The target is UPF0235 protein E0L93_07075 from Rubrobacteraceae, possibly one domain of it: MIEEGDGVRINLRVSPGAKRTEVKGLYGGDALKLSVAAPPVGGRANDEIRRFLARSAGVPVSRVEIVRGGSGRSKQVAIRGIGARAVREALGP

The starting binder is a nanobody, numbered sequentially along its chain: QVQLVESGGGLVQAEGSLRLSCLVSGDVFDLFNIGWYRQAPGKQREFVARIGYADRLTYADSVRGRFTISKDNSKKTLYLQMGSLQPEDTAVYYCRLIAGGAYWGQGTQVTVSS

Predicted starting complex, target first:
Amino acid sequence: MIEEGDGVRINLRVSPGAKRTEVKGLYGGDALKLSVAAPPVGGRANDEIRRFLARSAGVPVSRVEIVRGGSGRSKQVAIRGIGARAVREALGP
Amino acid sequence: QVQLVESGGGLVQAEGSLRLSCLVSGDVFDLFNIGWYRQAPGKQREFVARIGYADRLTYADSVRGRFTISKDNSKKTLYLQMGSLQPEDTAVYYCRLIAGGAYWGQGTQVTVSS
């Protein structure tokens, strides 16, 4: 993940339709692999990703935006108002 | 502003039990992404247990099976039930909440005598 302004950008590889939303590890060396407890239809997976990241980092959902890959499994997300260290702590094991 | 206050520490004999509490005050919605860390003399602070997204419980290997983390949202309180305590569990125990950054309590001392 990369610090940018007052926030971070995170590359994700998502697997929708899972039982639980959780980080599964790294994908391709620099992306977070994320299972998503939502179907890949009607923006539901994206909504669950935004909720998961917001709740995990303790920021409002409005600060979490999918900035690339809105309809694909490789996504880039921006989270404002938080540093990379705090995000790593929030998403770590 | 958010404040965390730990309590319930003390001196206990090996194989004994203690229950730690962490009272969370301030303008927070929920007790998610909240957990326990500990620091023994001369060592770095280490992870003990956490309640995360969708109430997922995570434990350090050294305490799995002996410690139980839980919460009571109505009381804004996080708990750590510690059983089968050993001298190696002697440390200051800290509560941590992630809310746009980390908030830490002042810690409570746990001392396990042999």
């Amino acid at each position: 993940m990369i610090e940018e302004g007052d926030g971070v950008r995170i590359n994700l590889r998502v697997s929708p339709g899972a039982k639980r939303t959780e980080v599964k590890g790294l994908y391709g060396g620099d992306a977070l692999k994320l299972s998503v407890a939502a179907p890949p239809v009607g923006g539901r997976a994206n909504d669950e990703i935004r909720r998961f990241l917001a709740r995990s980092a303790g920021v409002p959902v409005s600060r979490v935006e999918i900035v690339r890959g809105g309809s694909g499994r490789s996504k880039q997300v921006a989270i404002r108002g938080i540093g990379a260290r705090a995000v790593r702590e929030a998403l770590g094991p | 502003q958010v404040q965390l206050v730990e309590s319930g520490g003390g001196l206990v004999q090996a194989e004994g039990s203690l229950r730690l509490s962490c009272l969370v005050s301030g303008d927070v919605f929920d007790l998610f992404n909240i957990g326990w860390y500990r620091q023994a003399p001369g060592k770095q602070r280490e992870f003990v247990a956490r309640i995360g997204y969708a109430d997922r419980l995570t434990y350090a290997d050294s305490v799995r099976g002996r410690f139980t983390i839980s919460k009571d949202n109505s009381k804004k309180t996080l708990y750590l039930q510690m059983g089968s305590l050993q001298p190696e569990d002697t440390a200051v125990y800290y509560c941590r909440l992630i809310a746009g950054g980390a908030y830490w309590g002042q810690g409570t001392q746990v001392t396990v005598s042999s």

All structures and effects on binding are computed estimates, and none has been tested experimentally.

The first candidate is Gly101Val, in CDR3, where the glycine only grazes target Ala57 and Ala86. For this variant, the predicted strength of binding shrinks. Valine makes just a faint contact with target Ala86, so it may restrict the loop with little in return. The starting design remains the baseline.

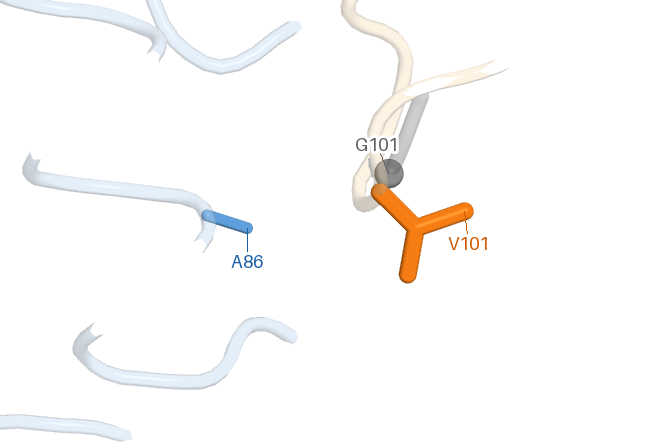
Gly101Val beside target Ala86, with the old side chain gray, the new one orange and target residues blue. Throughout, dashed lines are the polar contacts of just the one model drawn; only those that persist from model to model count as bonds in the text.

Ile98Val shortens a CDR3 side chain that rests on target Ala57 and Ala90, each in a helix. The predicted interface is far worse than the baseline's. The binder has no reliable placement, suggesting that isoleucine's extra carbon is needed to reach these small residues.

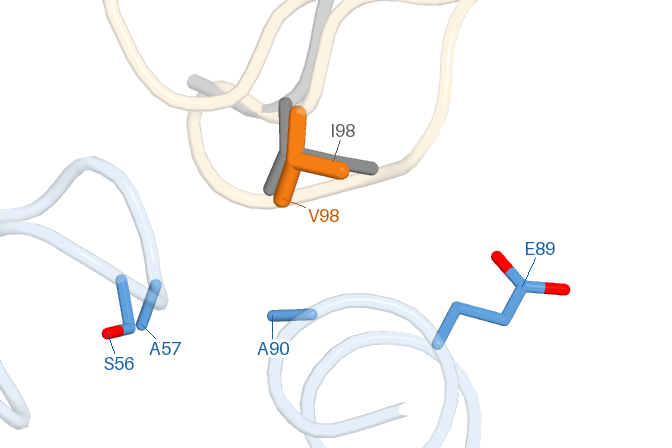
Ile98Val with target Ser56, Ala57, Glu89 and Ala90.

Ile98Asp puts a charge against the same two target alanines. Modeled binding is greatly diminished. No convincing complex forms, probably because a carboxylate is costly to bury against methyl groups. Ile98 stays.

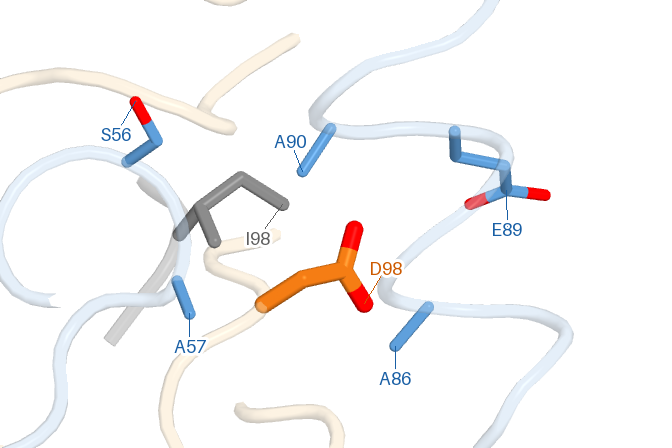
Ile98Asp with target Ser56, Ala57, Ala86, Glu89 and Ala90.

Arg56Lys changes a CDR2 residue that forms a salt bridge with target Glu22 and lies near the like charge of target Arg20. Carrying it, the nanobody is predicted to bind about as well as the baseline. Lysine keeps the bridge and packs against Arg20, so either long, positive side chain seems to serve. The baseline keeps arginine.

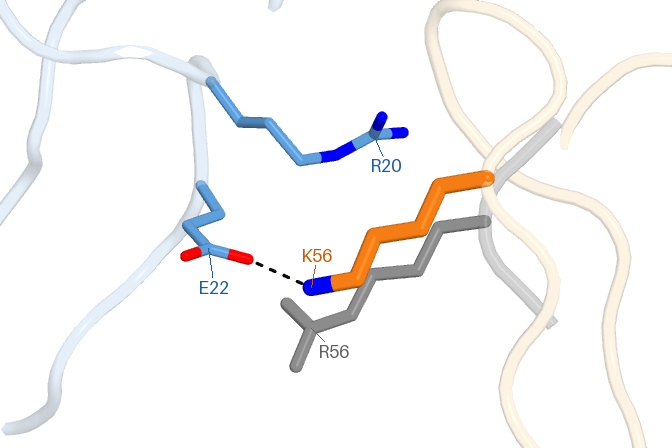
Arg56Lys with target Arg20 and Glu22.

Tyr53Ile replaces a CDR2 ring that lies against target Thr21, Glu48, Arg51, Phe52 and Arg55 and hydrogen-bonds to Glu48. The expected strength of binding falls steeply. The binder's position becomes uncertain. Isoleucine is hydrophobic, but probably cannot cover this broad helical surface, and it offers no hydrogen bond.

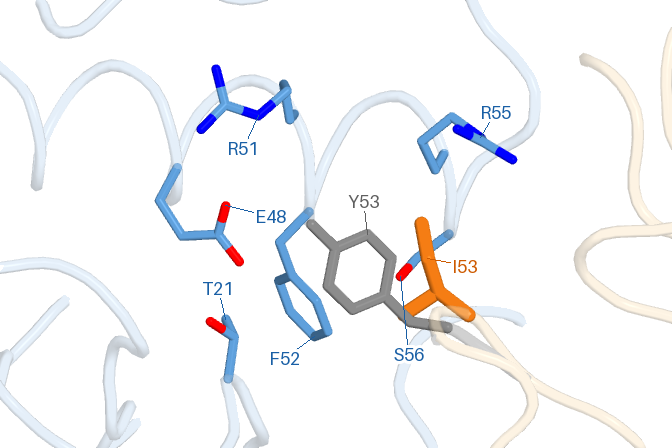
Tyr53Ile, laid onto the earlier design's pose, with target Thr21, Glu48, Arg51, Phe52, Arg55 and Ser56.

Tyr53Arg offers that surface a long, positive side chain in place of the ring. The modeled interface is much poorer than the baseline's. No dependable pose emerges. Arginine could in principle pair with target Glu48, but the loss of aromatic packing and the nearby target Arg51 and Arg55 likely count against it.

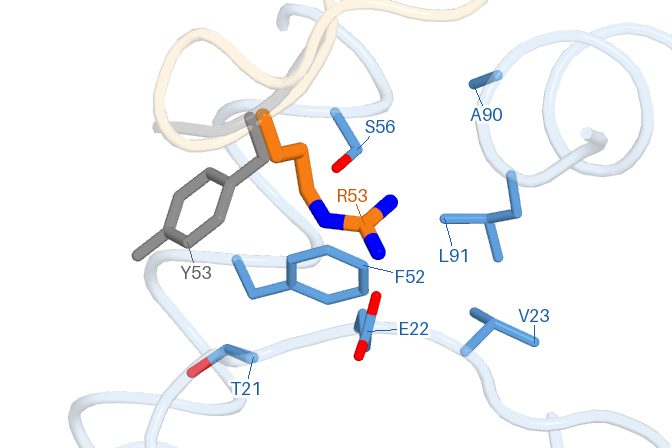
Tyr53Arg, laid onto the earlier design's pose, with target Thr21, Glu22, Val23, Phe52, Ser56, Ala90 and Leu91.

Asn33Leu, in CDR1, replaces an amide that hydrogen-bonds to the backbone of target Ser56. Predicted binding is sharply reduced. The complex is no longer well defined, plausibly because leucine, though similar in size, leaves that backbone group without a partner.

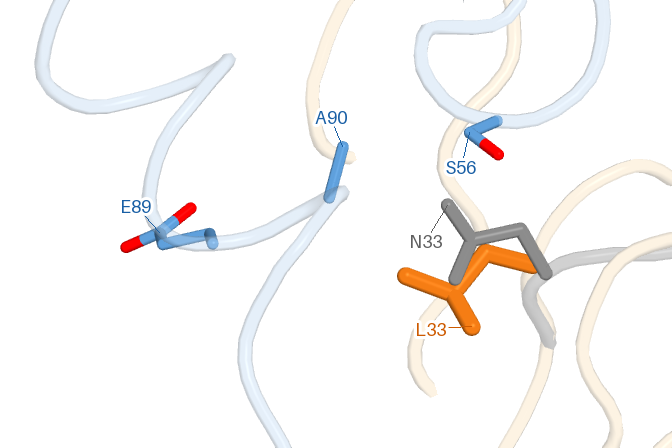
Asn33Leu, laid onto the earlier design's pose, with target Ser56, Glu89 and Ala90.

Arg56Thr puts a short, neutral residue where arginine pairs with target Glu22. With it, the nanobody is probably a far weaker binder than the baseline. It finds no clear placement. Since lysine is tolerated, reach and positive charge appear to matter more than relief from repulsion by target Arg20.

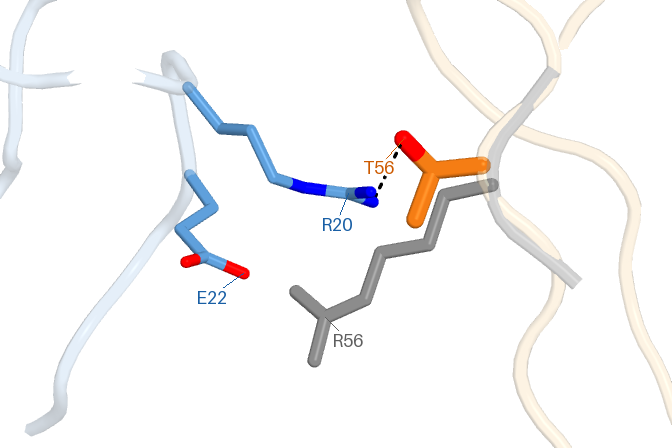
Arg56Thr with target Arg20 and Glu22.

Arg50Trp changes a CDR2 residue that only brushes Gly92 and Pro93 at the end of the target chain. The computed strength of binding drops heavily. No trustworthy pose remains, which such light contacts do not explain, although the rigid indole may be hard to accommodate. The baseline is still the starting design.

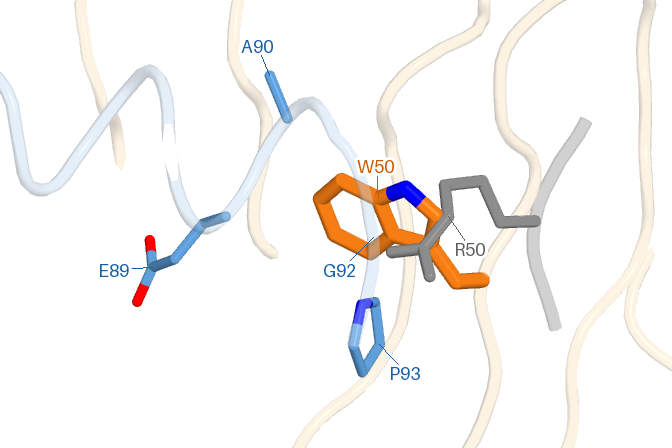
Arg50Trp with target Glu89, Ala90, Gly92 and Pro93.

Phe32Trp enlarges a CDR1 ring that leans on target Arg55. The predicted interface is better than the baseline's. Tryptophan has the same partner, and its wider, electron-rich face probably suits the arginine's long chain and flat, positive tip. This candidate becomes the baseline.

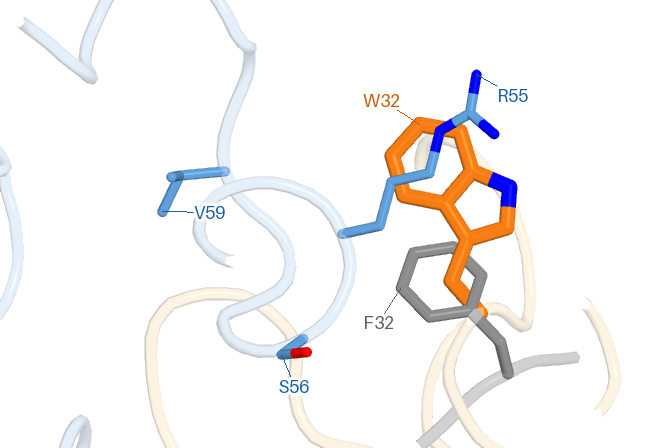
Phe32Trp with target Arg55, Ser56 and Val59.

Gly100Trp adds a large side chain where the CDR3 backbone hydrogen-bonds to the backbone of target Ala57 and Gly58. Modeled binding is severely diminished. The binder cannot be placed with confidence. Backbone pairing requires a close approach, which the ring likely blocks.

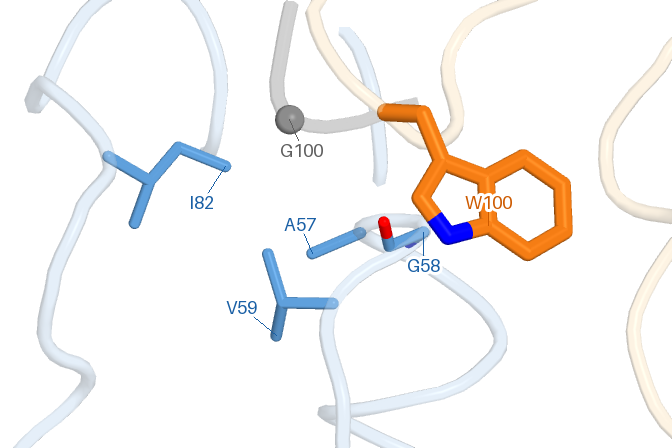
Gly100Trp, laid onto the earlier design's pose, with target Ala57, Gly58, Val59 and Ile82.

Tyr53Gln swaps the ring that spans the target helix and bonds to its Glu48 for a flexible amide. Carrying it, the nanobody is probably a weaker binder than the baseline. The pose shifts, with glutamine touching target Val23 and Phe52 and hydrogen-bonding to the Val23 backbone. Binder Asp30 gains a salt bridge to target Arg55, and binder Trp32 meets target Phe52 and Ser56. However, binder Arg50 leaves target Pro93 and binder Ile98 leaves target Ala57. The new contacts apparently do not repay the losses, and tyrosine stays.

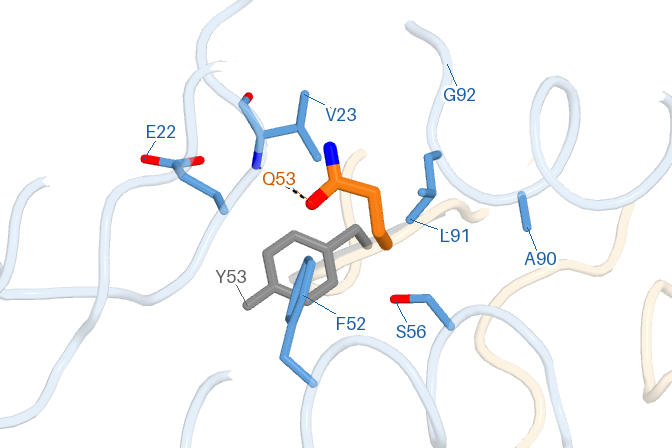
Tyr53Gln, with the old binder laid onto the new pose, among target Glu22, Val23, Phe52, Ser56, Ala90, Leu91 and Gly92.

Tyr53Val places a small, branched residue against the same stretch of target, from Glu48 to Arg55. The predicted strength of binding shrinks greatly. As with isoleucine, there is no settled pose, consistent with a need for the ring's breadth, its hydroxyl or both.

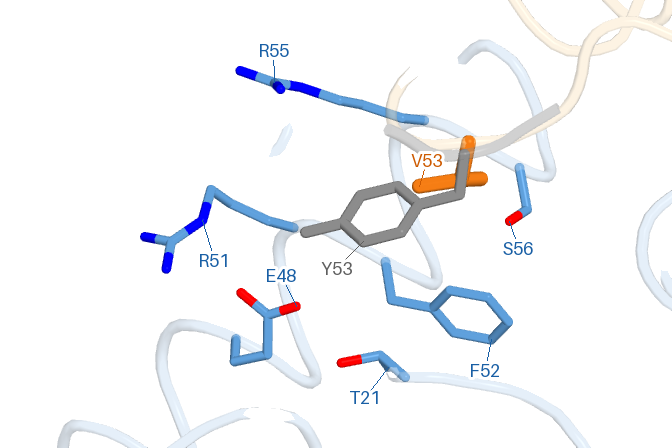
Tyr53Val, laid onto the earlier design's pose, with target Thr21, Glu48, Arg51, Phe52, Arg55 and Ser56.

Gly100Asn tries a modest polar side chain at the backbone pairing with target Ala57 and Gly58. The computed interface is far worse than the baseline's. The placement is again unreliable. With two very different replacements faring alike, the site probably needs glycine's minimal size or its backbone freedom.

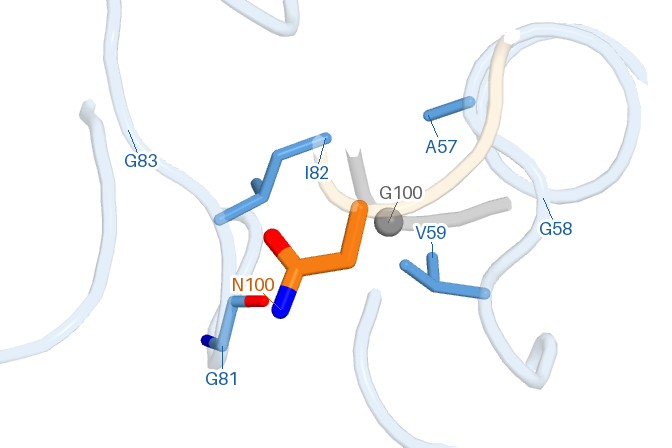
Gly100Asn, laid onto the earlier design's pose, with target Ala57, Gly58, Val59, Gly81, Ile82 and Gly83.

Ala99Leu extends a CDR3 residue that makes only glancing contact with target Ala57 and Gly58. Predicted binding is enhanced. Leucine settles against Gly58, whose lack of a side chain likely leaves backbone open to cover. Binder Tyr37 also gains packing with target Pro93, while binder Ile98 reaches target Glu89 and binder Arg96 hydrogen-bonds to its backbone. The benefit may therefore extend beyond the leucine itself. The baseline now carries Phe32Trp/Ala99Leu.

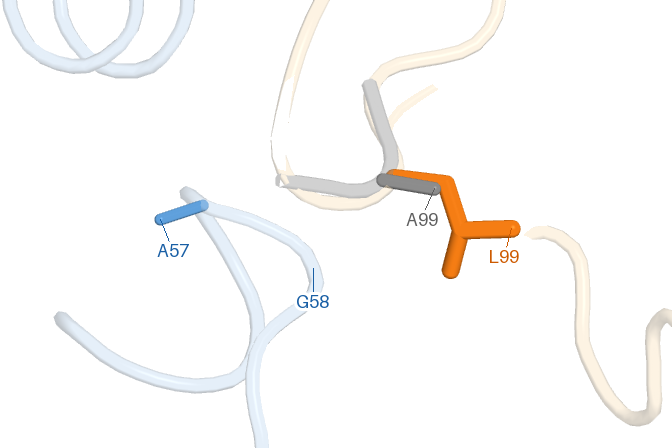
Ala99Leu with target Ala57 and Gly58.

Leu99Ile rearranges the side chain lying on target Gly58 without changing its size. With it, the nanobody is expected to bind far more weakly than the baseline. No credible pose is found. Isoleucine branches next to the backbone, unlike alanine or leucine, and may disturb the pairing made by neighboring binder Gly100. Leucine stays.

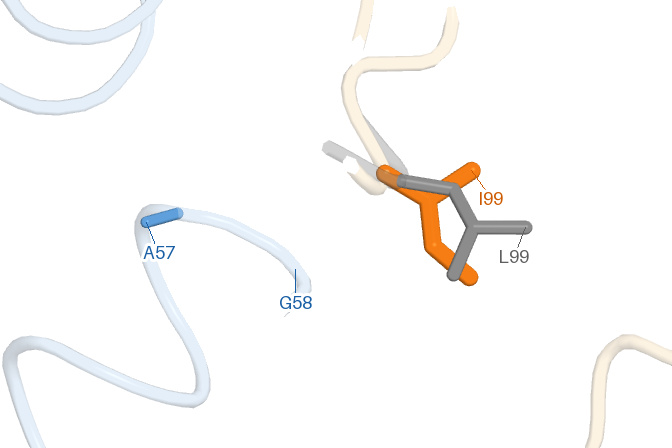
Leu99Ile with target Ala57 and Gly58.

Ala102Ile enlarges a CDR3 residue that just reaches target Glu89. For this variant, the predicted strength of binding grows. Isoleucine lies along target Arg85, Ala86 and Glu89, and binder Arg96 gains a salt bridge to Glu89. Binder Tyr37 and Phe47 lose their packing with target Pro93, and Tyr37 its hydrogen bond to that residue's backbone. Covering the helix, including the nonpolar stems of its charged residues, and forming the bridge seem to outweigh those losses. The substitution is kept.

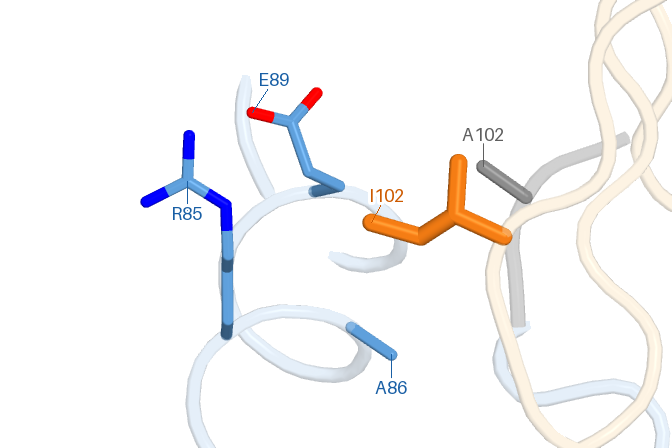
Ala102Ile with target Arg85, Ala86 and Glu89.

The best design overall is Phe32Trp/Ala99Leu/Ala102Ile, with a confidently modeled interface and far better predicted binding than the start: QVQLVESGGGLVQAEGSLRLSCLVSGDVFDLWNIGWYRQAPGKQREFVARIGYADRLTYADSVRGRFTISKDNSKKTLYLQMGSLQPEDTAVYYCRLILGGIYWGQGTQVTVSS

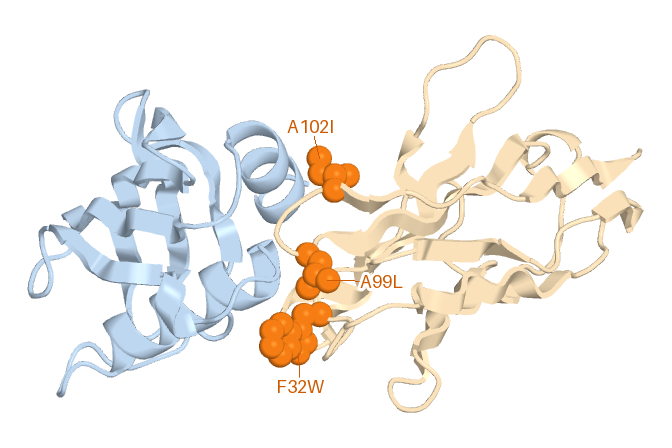
The whole final complex, with the target pale blue, the binder pale orange and the side chains that differ from the start as orange spheres.

The predictions favor a binder that covers two target helices and pairs with the backbone where the first ends. On that first helix, they favor tyrosine at binder position 53, packing across Glu48 to Arg55 and bonding to Glu48, and tryptophan at 32 against target Arg55. Binder Asn33 and Gly100 supply hydrogen bonds to the backbone of target Ser56, Ala57 and Gly58.

In CDR3, the preferred side chains are hydrophobic and specific in shape: isoleucine at 98 on target Ala57 and Ala90, leucine at 99 on target Gly58, and isoleucine at 102 along the second helix, where binder Arg96 pairs with target Glu89. Binder Arg50 is best retained, and ends up bonding to the backbone of target Gly92. Binder position 56 favors a long, positive residue, although in the final model it packs on target Arg20 without the earlier bridge to Glu22.

The predictions argue against nonaromatic residues at binder position 53, shortening or charging 98, leucine at 33, tryptophan at 50, threonine at 56, isoleucine at 99, and adding side chains at 100 or valine at 101. The predicted gains all come from enlarging a nonpolar side chain already touching the target while leaving the backbone hydrogen bonds around target Ser56 to Gly58 intact.